Scientist: The target is the bacteriophage CI repressor helix-turn-helix domain protein from Kordia: MNDRFKIAIKNSDLSTQKVAESIGLKANTLRKALLRNSLNDGYLILIEQNCGISRKWLKDGVKPIFVDSKENIIKRLIEQNTLEALDKFEKEKIIAYILLKEAEFLKIPAFQSLIDKIKVSAKISDIINRK

The starting antibody Fv, numbered sequentially along each chain, is: VH: EVQLVESGGGLIQPGGSLRLSCVVSGFTFSSSIMSWIRQAPGKGLEWVSVIHSIGVAFYADSVKGRFTISRDSSQNTLYLQMNSLRAEDTAVYYCARLNLKFDAWGQGTLVTVSS VL: DIQMTQSPSPLSASVGDRVTITCQASQDIDDDLNWYQQKPGKAPKLLIHDATKLYAGVPSRFSGSGSGTDFTFTISSLQPEDIATYYCQQQDLDIITFGGGTKVEIK

Predicted starting complex, target first:
């Protein structure tokens, strides 16, 4: 299993660290499990779904190595990295960016729905807190 | 800011069923790994189950086949369906977030299984 | 399953004492061990993660050491508010195990 995992890593933009993070493991835990052949089917499913590495490839050496196109794997990694990058910023800086780009954000229907949800929640809170 | 609020505990007879809920706020639930941990009266902590964001779940042997963990990301809610309840399932059930460690916990909901 | 053996339990000490709790894993778990505090009637609270790393907002009198199978949790100077039960916890893939707990009491 470990050698087949290393082949998958070498033929992608993945790393052992990124795969481990995507499945809720420390990198060293994943390395040990690969060497010991002790990854259960649940973790093989997690690797396949989150990283696109075929569980049939890892388990049995059956090609293809990847179940998703490189484009879909790259899109998923970009989305995950974007969330991680946003979490590193102070929330005040994120709010400042949204305020600077307010007109652009107001054109997004999902953003308008969020604003409407907040308005309803604020009205309910005001009613509950009145005496 | 992070809140986890359990509900659905109560008194139930052996062989009965109960569904626990945990409503979360203050973090991105849809990408989280969530868990149930229980504590029998006067006893230690016992891990029950964990669910990954994509629905892959793992269970302690003591509950495997009887309990089902599930999640609804549209409601920010974690569930534990408990079937074929036994007296040894009597415990306070905690909802927790797993991020390589249990870094956020609810206050628990009591389940009592008694004749 | 990995068994976690915690000792001592219970433990009585005086305010200002150095308190040491040990946790033994039945097999090598590297540094994948966490420590939690649970006060009576409350949910557990994370103190130490990855055997040695102090969680944010946790007082510096708490520390952890060890790797492999033998782990130690230390309170350098016991305070009255440290009356609690302390748990170690590990994760080996899908298996998560807590120690039996150590109840710390003030003499």
């Amino acid at each position: 299993m470990n050698d087949r995992f290393k082949i998958a890593i070498k033929n992608s933009d993945l790393s052992t660290q990124k795969v481990a993070e995507s499945i809720g493991l420390k990198a060293n835990t994943l390395r040990k499990a690969l060497l010991r052949n002790s990854l259960n089917d649940g973790y093989l499913i997690l690797i396949e779904q989150n990283c696109g590495i075929s569980r049939k490839w890892l388990k049995d050496g059956v090609k293809p190595i990847f179940v998703d196109s490189k484009e879909n794997i790259i899109k998923r990694l970009i989305e995950q990295n974007t969330l991680e990058a946003l979490d590193k910023f102070e929330k005040e800086k994120i709010i400042a960016y949204i305020l600077l780009k307010e007109a652009e954000f107001l054109k997004i229907p999902a953003f308008q729905s969020l604003i409407d949800k907040i308005k309803v929640s604020a009205k309910i809170s005001d009613i509950i807190n009145r005496k | 800011e992070v809140q986890l609020v359990e509900s659905g505990g109560g008194l139930i007879q052996p062989g009965g069923s109960l569904r626990l809920s945990c409503v979360v706020s203050g973090f991105t639930f849809s990408s989280s790994i969530m868990s149930w941990i229980r504590q029998a009266p006067g006893k230690g902590l016992e891990w029950v189950s964990v669910i990954h964001s994509i629905g892959v779940a793992f269970y302690a042997d003591s509950v495997k086949g009887r309990f089902t963990i599930s999640r609804d990301s549209s409601q920010n809610t974690l569930y534990l369906q408990m079937n074929s309840l036994r007296a040894e399932d009597t415990a306070v059930y905690y909802c927790a977030r797993l991020n390589l460690k249990f870094d956020a916990w609810g206050q628990g909901t009591l389940v009592t299984v008694s004749s | 399953d990995i068994q976690m053996t915690q000792s001592p339990s219970p433990l009585s000490a005086s305010v200002g004492d150095r308190v040491t709790i040990t946790c033994q894993a039945s097999q090598d778990i590297d540094d994948d061990l966490n420590w939690y505090q649970q006060k009576p009637g409350k949910a557990p609270k994370l103190l130490i993660h990855d055997a040695t790393k102090l969680y944010a907002g946790v007082p510096s009198r708490f520390s952890g050491s060890g790797s492999g199978t033998d782990f130690t949790f230390t309170i350098s100077s016991l305070q009255p508010e440290d009356i609690a039960t302390y748990y170690c916890q590990q994760q080996d893939l899908d298996i998560i195990t807590f120690g039996g707990g150590t109840k710390v009491e003030i003499k």

Colleague: All structures and binding effects here are computed, not measured.

Scientist: What does the first step, heavy p.Ile33Gln, do?

Colleague: It comes out behind in the prediction, so the starting design remains the parent. In CDR-H1, isoleucine only grazes target Gly24, and glutamine grazes target Ile23 as well. Such faint contacts don't explain the drop.

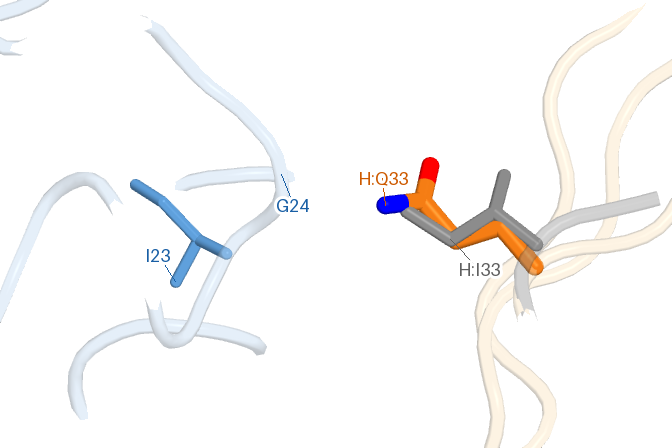
Heavy p.Ile33Gln beside target Ile23 and Gly24, with the old side chain gray, the new one orange and target residues blue. Each close-up shows one of several predicted models, with close polar atoms joined by dashes; the text goes by what most predictions agree on, which may be fewer bonds.

Scientist: And light p.Asp32Tyr, in CDR-L1?

Colleague: The prediction puts it ahead, and it becomes the parent. Aspartate packs against target Lys26 and forms a salt bridge with it. Tyrosine keeps only the packing, and light Asp31 also loses its bridge to that lysine. A ring lying along the lysine's hydrocarbon stem may more than compensate.

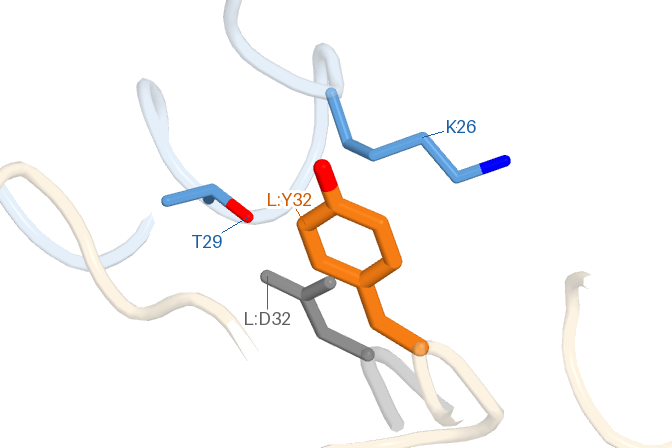
Light p.Asp32Tyr with target Lys26 and Thr29.

Scientist: What about light p.Leu93Asn, in CDR-L3?

Colleague: This comes out ahead in the prediction and is carried forward. Leucine rests against target Leu25, Ala33 and Tyr43, with a backbone hydrogen bond to Tyr43. Asparagine instead hydrogen-bonds to the backbone of target Ser38 and Asn40. Its small amide, both donor and acceptor, seems well matched to that loop.

Elsewhere, heavy Phe58 gains packing on target Asn40, light Gln91 hydrogen-bonds to target Tyr43, and the backbone of light Asp28 bonds to target Lys32. Light Asp30 loses its hydrogen bond to target Asn28.

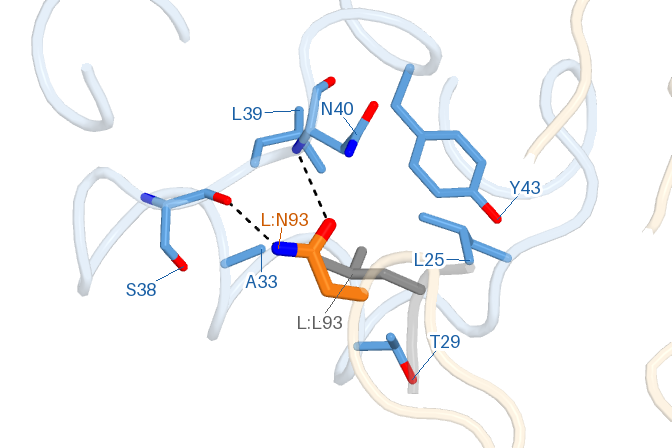
Light p.Leu93Asn with target residues including Ser38, Asn40 and Tyr43.

Scientist: How does heavy p.Ile54His/p.Leu100Trp with light p.Asp28Trp/p.Tyr32Glu fare?

Colleague: Far behind in the prediction, with no reliable placement on the target. In the parent, heavy Ile54 touches target Leu46 and Gln49, heavy Leu100 covers target Gly24 to Lys26, light Asp28 salt-bridges to target Lys32, and light Tyr32 lies against target Lys26. The tryptophans might crowd the interface, but no replacement can be singled out.

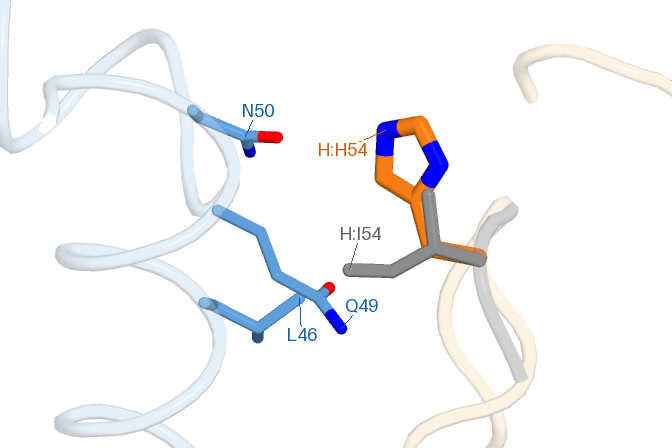
Heavy p.Ile54His with target Leu46, Gln49 and Asn50.

Scientist: Next is heavy p.Ile54Ser/p.Phe58Ser with light p.Tyr32Thr/p.Asn93Leu.

Colleague: That lands far behind in the prediction, and its binding mode is uncertain. It removes the heavy Phe58 ring from target Asn40, Gly42 and Tyr43, takes away the light Asn93 amide, and shrinks the side chains facing target Leu46 and Lys26. Any of these losses could contribute.

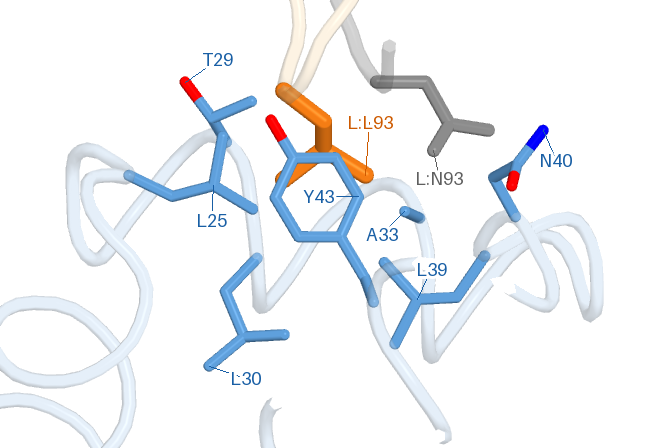
Light p.Asn93Leu overlaid on the parent's pose, near target Leu25, Asn40 and Tyr43.

Scientist: And heavy p.Phe58Leu with light p.Asp30Leu/p.Tyr32Glu/p.Asn93Phe?

Colleague: The prediction leaves it far behind, without a trustworthy complex. Light Leu30 cannot keep aspartate's salt bridge to target Lys32, and light Phe93 has no polar group for the target's loop backbone. The rings at heavy 58 and light 32 go too, so the cause stays unresolved.

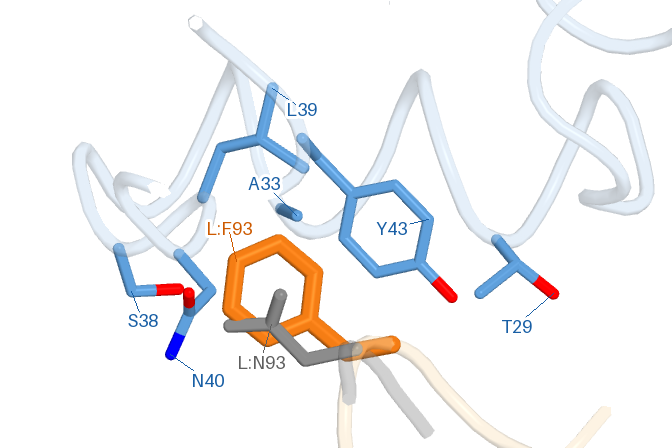
Light p.Asn93Phe overlaid on the parent's pose, near target Ser38, Leu39 and Asn40.

Scientist: What happens with heavy p.Ile54Ser and light p.Asp30Phe/p.Tyr32Asp/p.Thr52Asp?

Colleague: The combination comes out ahead in the prediction and is the new parent. In CDR-H2, heavy Ser54 trades packing on target Leu46 and Gln49 for a hydrogen bond to Gln49, whose amide is a natural partner for a hydroxyl. Light Phe30 still packs on target Asn28 but gives up the bridge to target Lys32. Light 32, aspartate again, stays against target Lys26, while light 52 has no lasting contact before or after.

Heavy Phe58 also reaches target Leu46, light Gln27 hydrogen-bonds to target Lys32 and Arg36, and light Asp92 loses a bridge to Arg36. The credit belongs to the set as a whole.

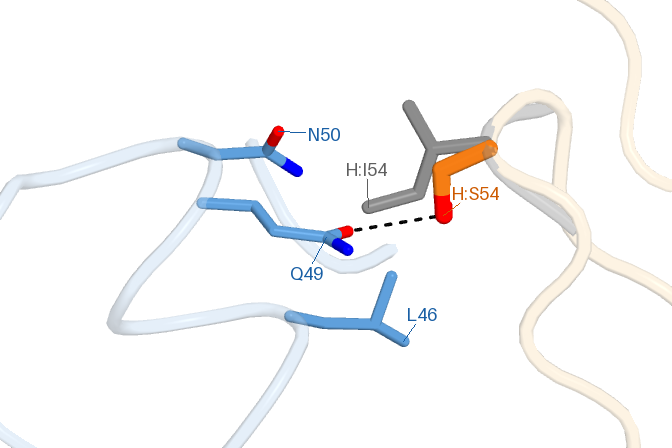
Heavy p.Ile54Ser with target Leu46, Gln49 and Asn50.

Scientist: What does light p.Asp50Tyr do in CDR-L2?

Colleague: It falls far behind in the prediction, with no dependable docking. Aspartate forms a salt bridge with target Lys26, which neutral, bulky tyrosine cannot reproduce. Tyrosine helped near this lysine at light 32, but here the charge or the small size appears important.

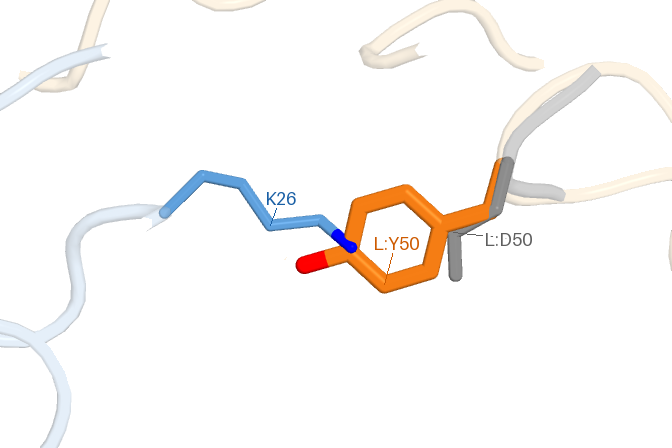
Light p.Asp50Tyr overlaid on the parent's pose, beside target Lys26.

Scientist: And light p.Asp32Thr?

Colleague: It comes out about level in the prediction, so aspartate stays. Both side chains pack against target Lys26, and in this parent light Asp32 has no salt bridge to lose. That suggests the position can do without a charge.

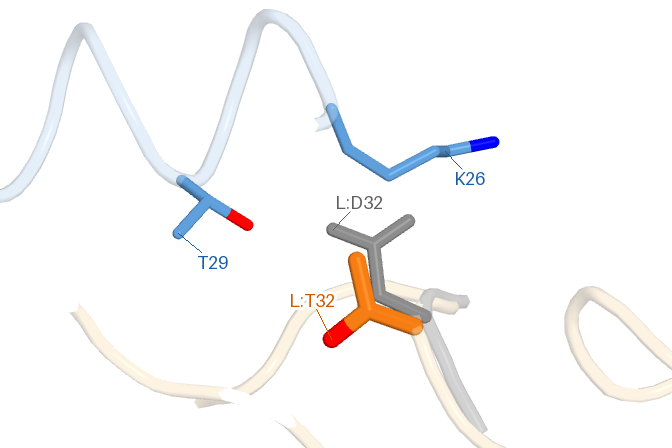
Light p.Asp32Thr with target Lys26 and Thr29, the parent overlaid on the new pose.

Scientist: How about light p.Asn93His?

Colleague: The prediction places it far behind. Asparagine bonds to the backbone of target Ser38 and Asn40 and touches target Leu39. Histidine keeps the Ser38 bond but not the Asn40 one, instead packing against target Leu25, Asn40 and Tyr43, with a backbone bond to Tyr43. Light Asp31 regains its bridge to target Lys26, but light Gln91 loses its bond to target Tyr43 and light Asp92 its bridge to target Lys32. The ring probably fits the loop less well.

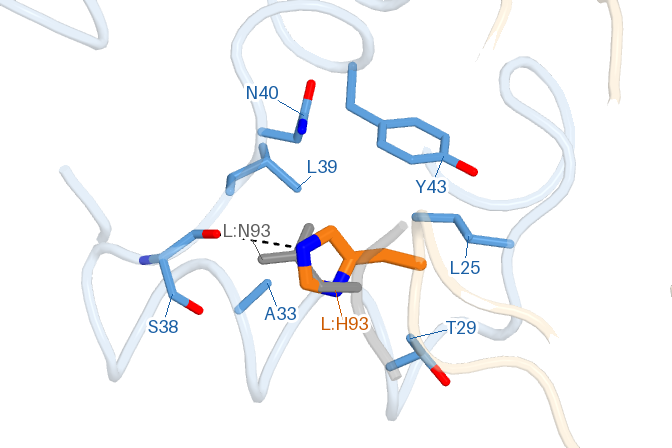
Light p.Asn93His with target residues including Leu25, Ser38, Asn40 and Tyr43.

Scientist: And light p.Asn93Arg?

Colleague: Also far behind in the prediction. Arginine packs against target Ala33 and Ser38, bonds to the Ser38 backbone, and uses its own backbone to bond to target Tyr43. Light Asp32 gains a hydrogen bond to target Thr29, but heavy Phe58 leaves target Asn40 and light Asp92 loses target Lys32. As with histidine, the bond to the Asn40 backbone is missing, so reaching Ser38 alone seems insufficient.

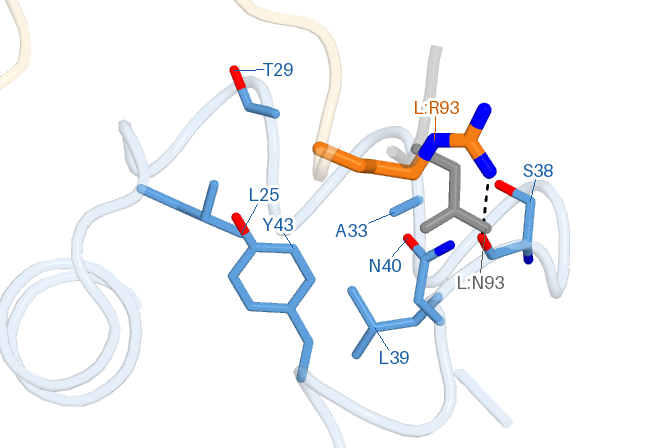
Light p.Asn93Arg with target residues including Ala33, Ser38 and Tyr43.

Scientist: What does heavy p.Phe58Leu do by itself?

Colleague: It finishes far behind in the prediction and cannot be placed with confidence. Phenylalanine in CDR-H2 spans target Asn40, Gly42, Tyr43 and Leu46. Glycine leaves room for a flat ring to lie close to the helix, and branched leucine presumably cannot cover the same surface.

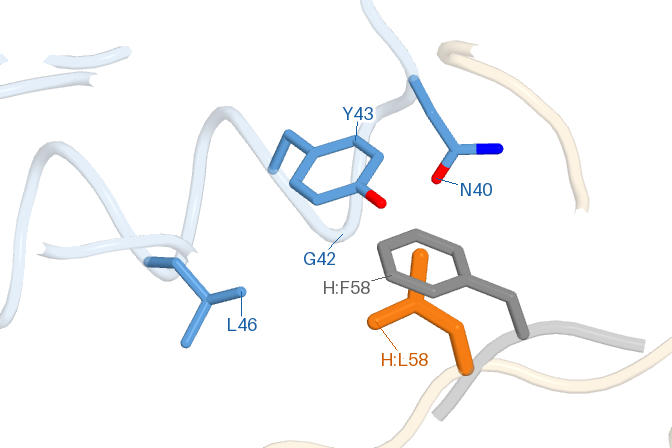
Heavy p.Phe58Leu with target Asn40, Gly42, Tyr43 and Leu46.

Scientist: And light p.Asn93Leu alone?

Colleague: That comes out far behind in the prediction. Leucine settles against target Leu25, Thr29, Ala33 and Tyr43, with a backbone bond to Tyr43, and abandons asparagine's bonds to the loop. Heavy Phe58 loses target Asn40, and light Gln27 and Asp28 lose their hydrogen bonds to target Lys32. Asparagine's anchoring apparently helps position both chains.

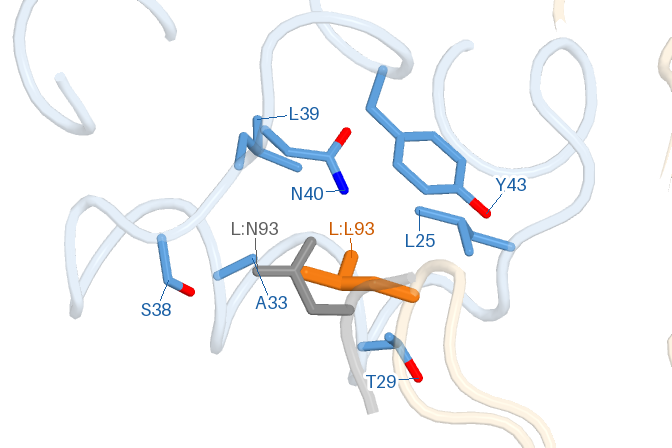
Light p.Asn93Leu with target residues including Leu25, Thr29, Ala33 and Tyr43.

Scientist: What about heavy p.Leu100Phe, in CDR-H3?

Colleague: The prediction has it roughly even with the parent, which keeps leucine. Either side chain lies against target Gly24, Leu25 and Lys26. This patch seems to accept both hydrophobic shapes without rewarding the larger one.

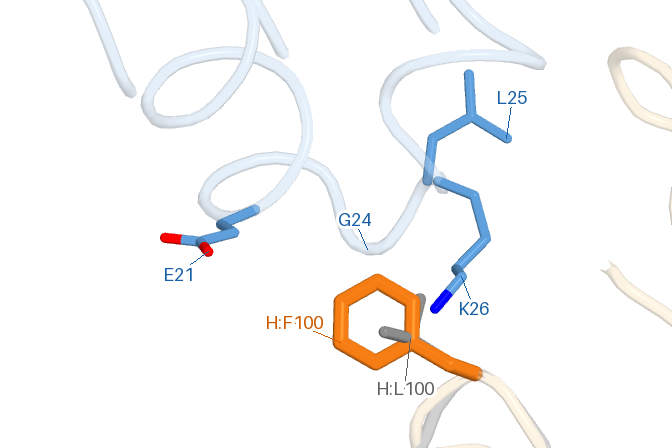
Heavy p.Leu100Phe with target Glu21, Gly24, Leu25 and Lys26.

Scientist: And light p.Asp92Trp, in CDR-L3?

Colleague: It ends up far behind in the prediction, with no convincing bound arrangement. Aspartate pairs with target Lys32. Tryptophan removes that charge and adds bulk right beside light Asn93, and either could be responsible.

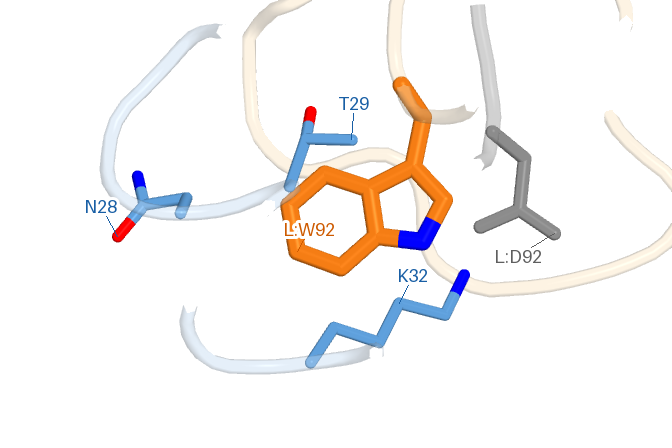
Light p.Asp92Trp overlaid on the parent's pose, near target Asn28, Thr29 and Lys32.

Scientist: Which design is best overall?

Colleague: The parent carrying heavy p.Ile54Ser and light p.Asp30Phe/p.Thr52Asp/p.Leu93Asn. It comes out far ahead of the start in the prediction, with a confidently modelled interface.

Its sequence is: VH: EVQLVESGGGLIQPGGSLRLSCVVSGFTFSSSIMSWIRQAPGKGLEWVSVIHSSGVAFYADSVKGRFTISRDSSQNTLYLQMNSLRAEDTAVYYCARLNLKFDAWGQGTLVTVSS VL: DIQMTQSPSPLSASVGDRVTITCQASQDIFDDLNWYQQKPGKAPKLLIHDADKLYAGVPSRFSGSGSGTDFTFTISSLQPEDIATYYCQQQDNDIITFGGGTKVEIK

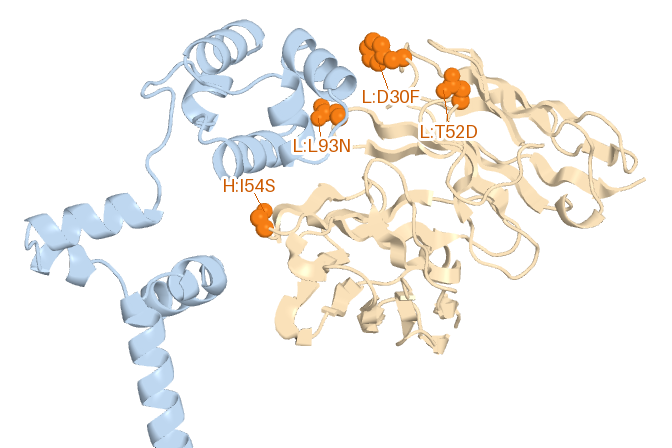
The final complex, target pale blue and binder pale orange, with side chains that differ from the start as orange spheres.

Scientist: So what does this target want from a binder?

Colleague: The predictions favor asparagine at light 93, bonded to the backbone of target Ser38 and Asn40, with light Gln91 and Asp94 bonding to target Tyr43 and Asn40. They favor an aromatic ring at heavy 58 over target Gly42 and Tyr43, alongside heavy His52 and Val56 on target Leu46. They also favor aspartates at light 50 and 92, paired with target Lys26 and Lys32.

There is more freedom at heavy 100, which takes leucine or phenylalanine, and at light 32, where aspartate, threonine and tyrosine can all pack against target Lys26. Heavy Ser54 and light Phe30 and Asp52 are supported only as part of a combination.

The predictions argue against leucine, histidine or arginine at light 93, leucine at heavy 58, glutamine at heavy 33, and bulky aromatics in place of the aspartates at light 50 and 92.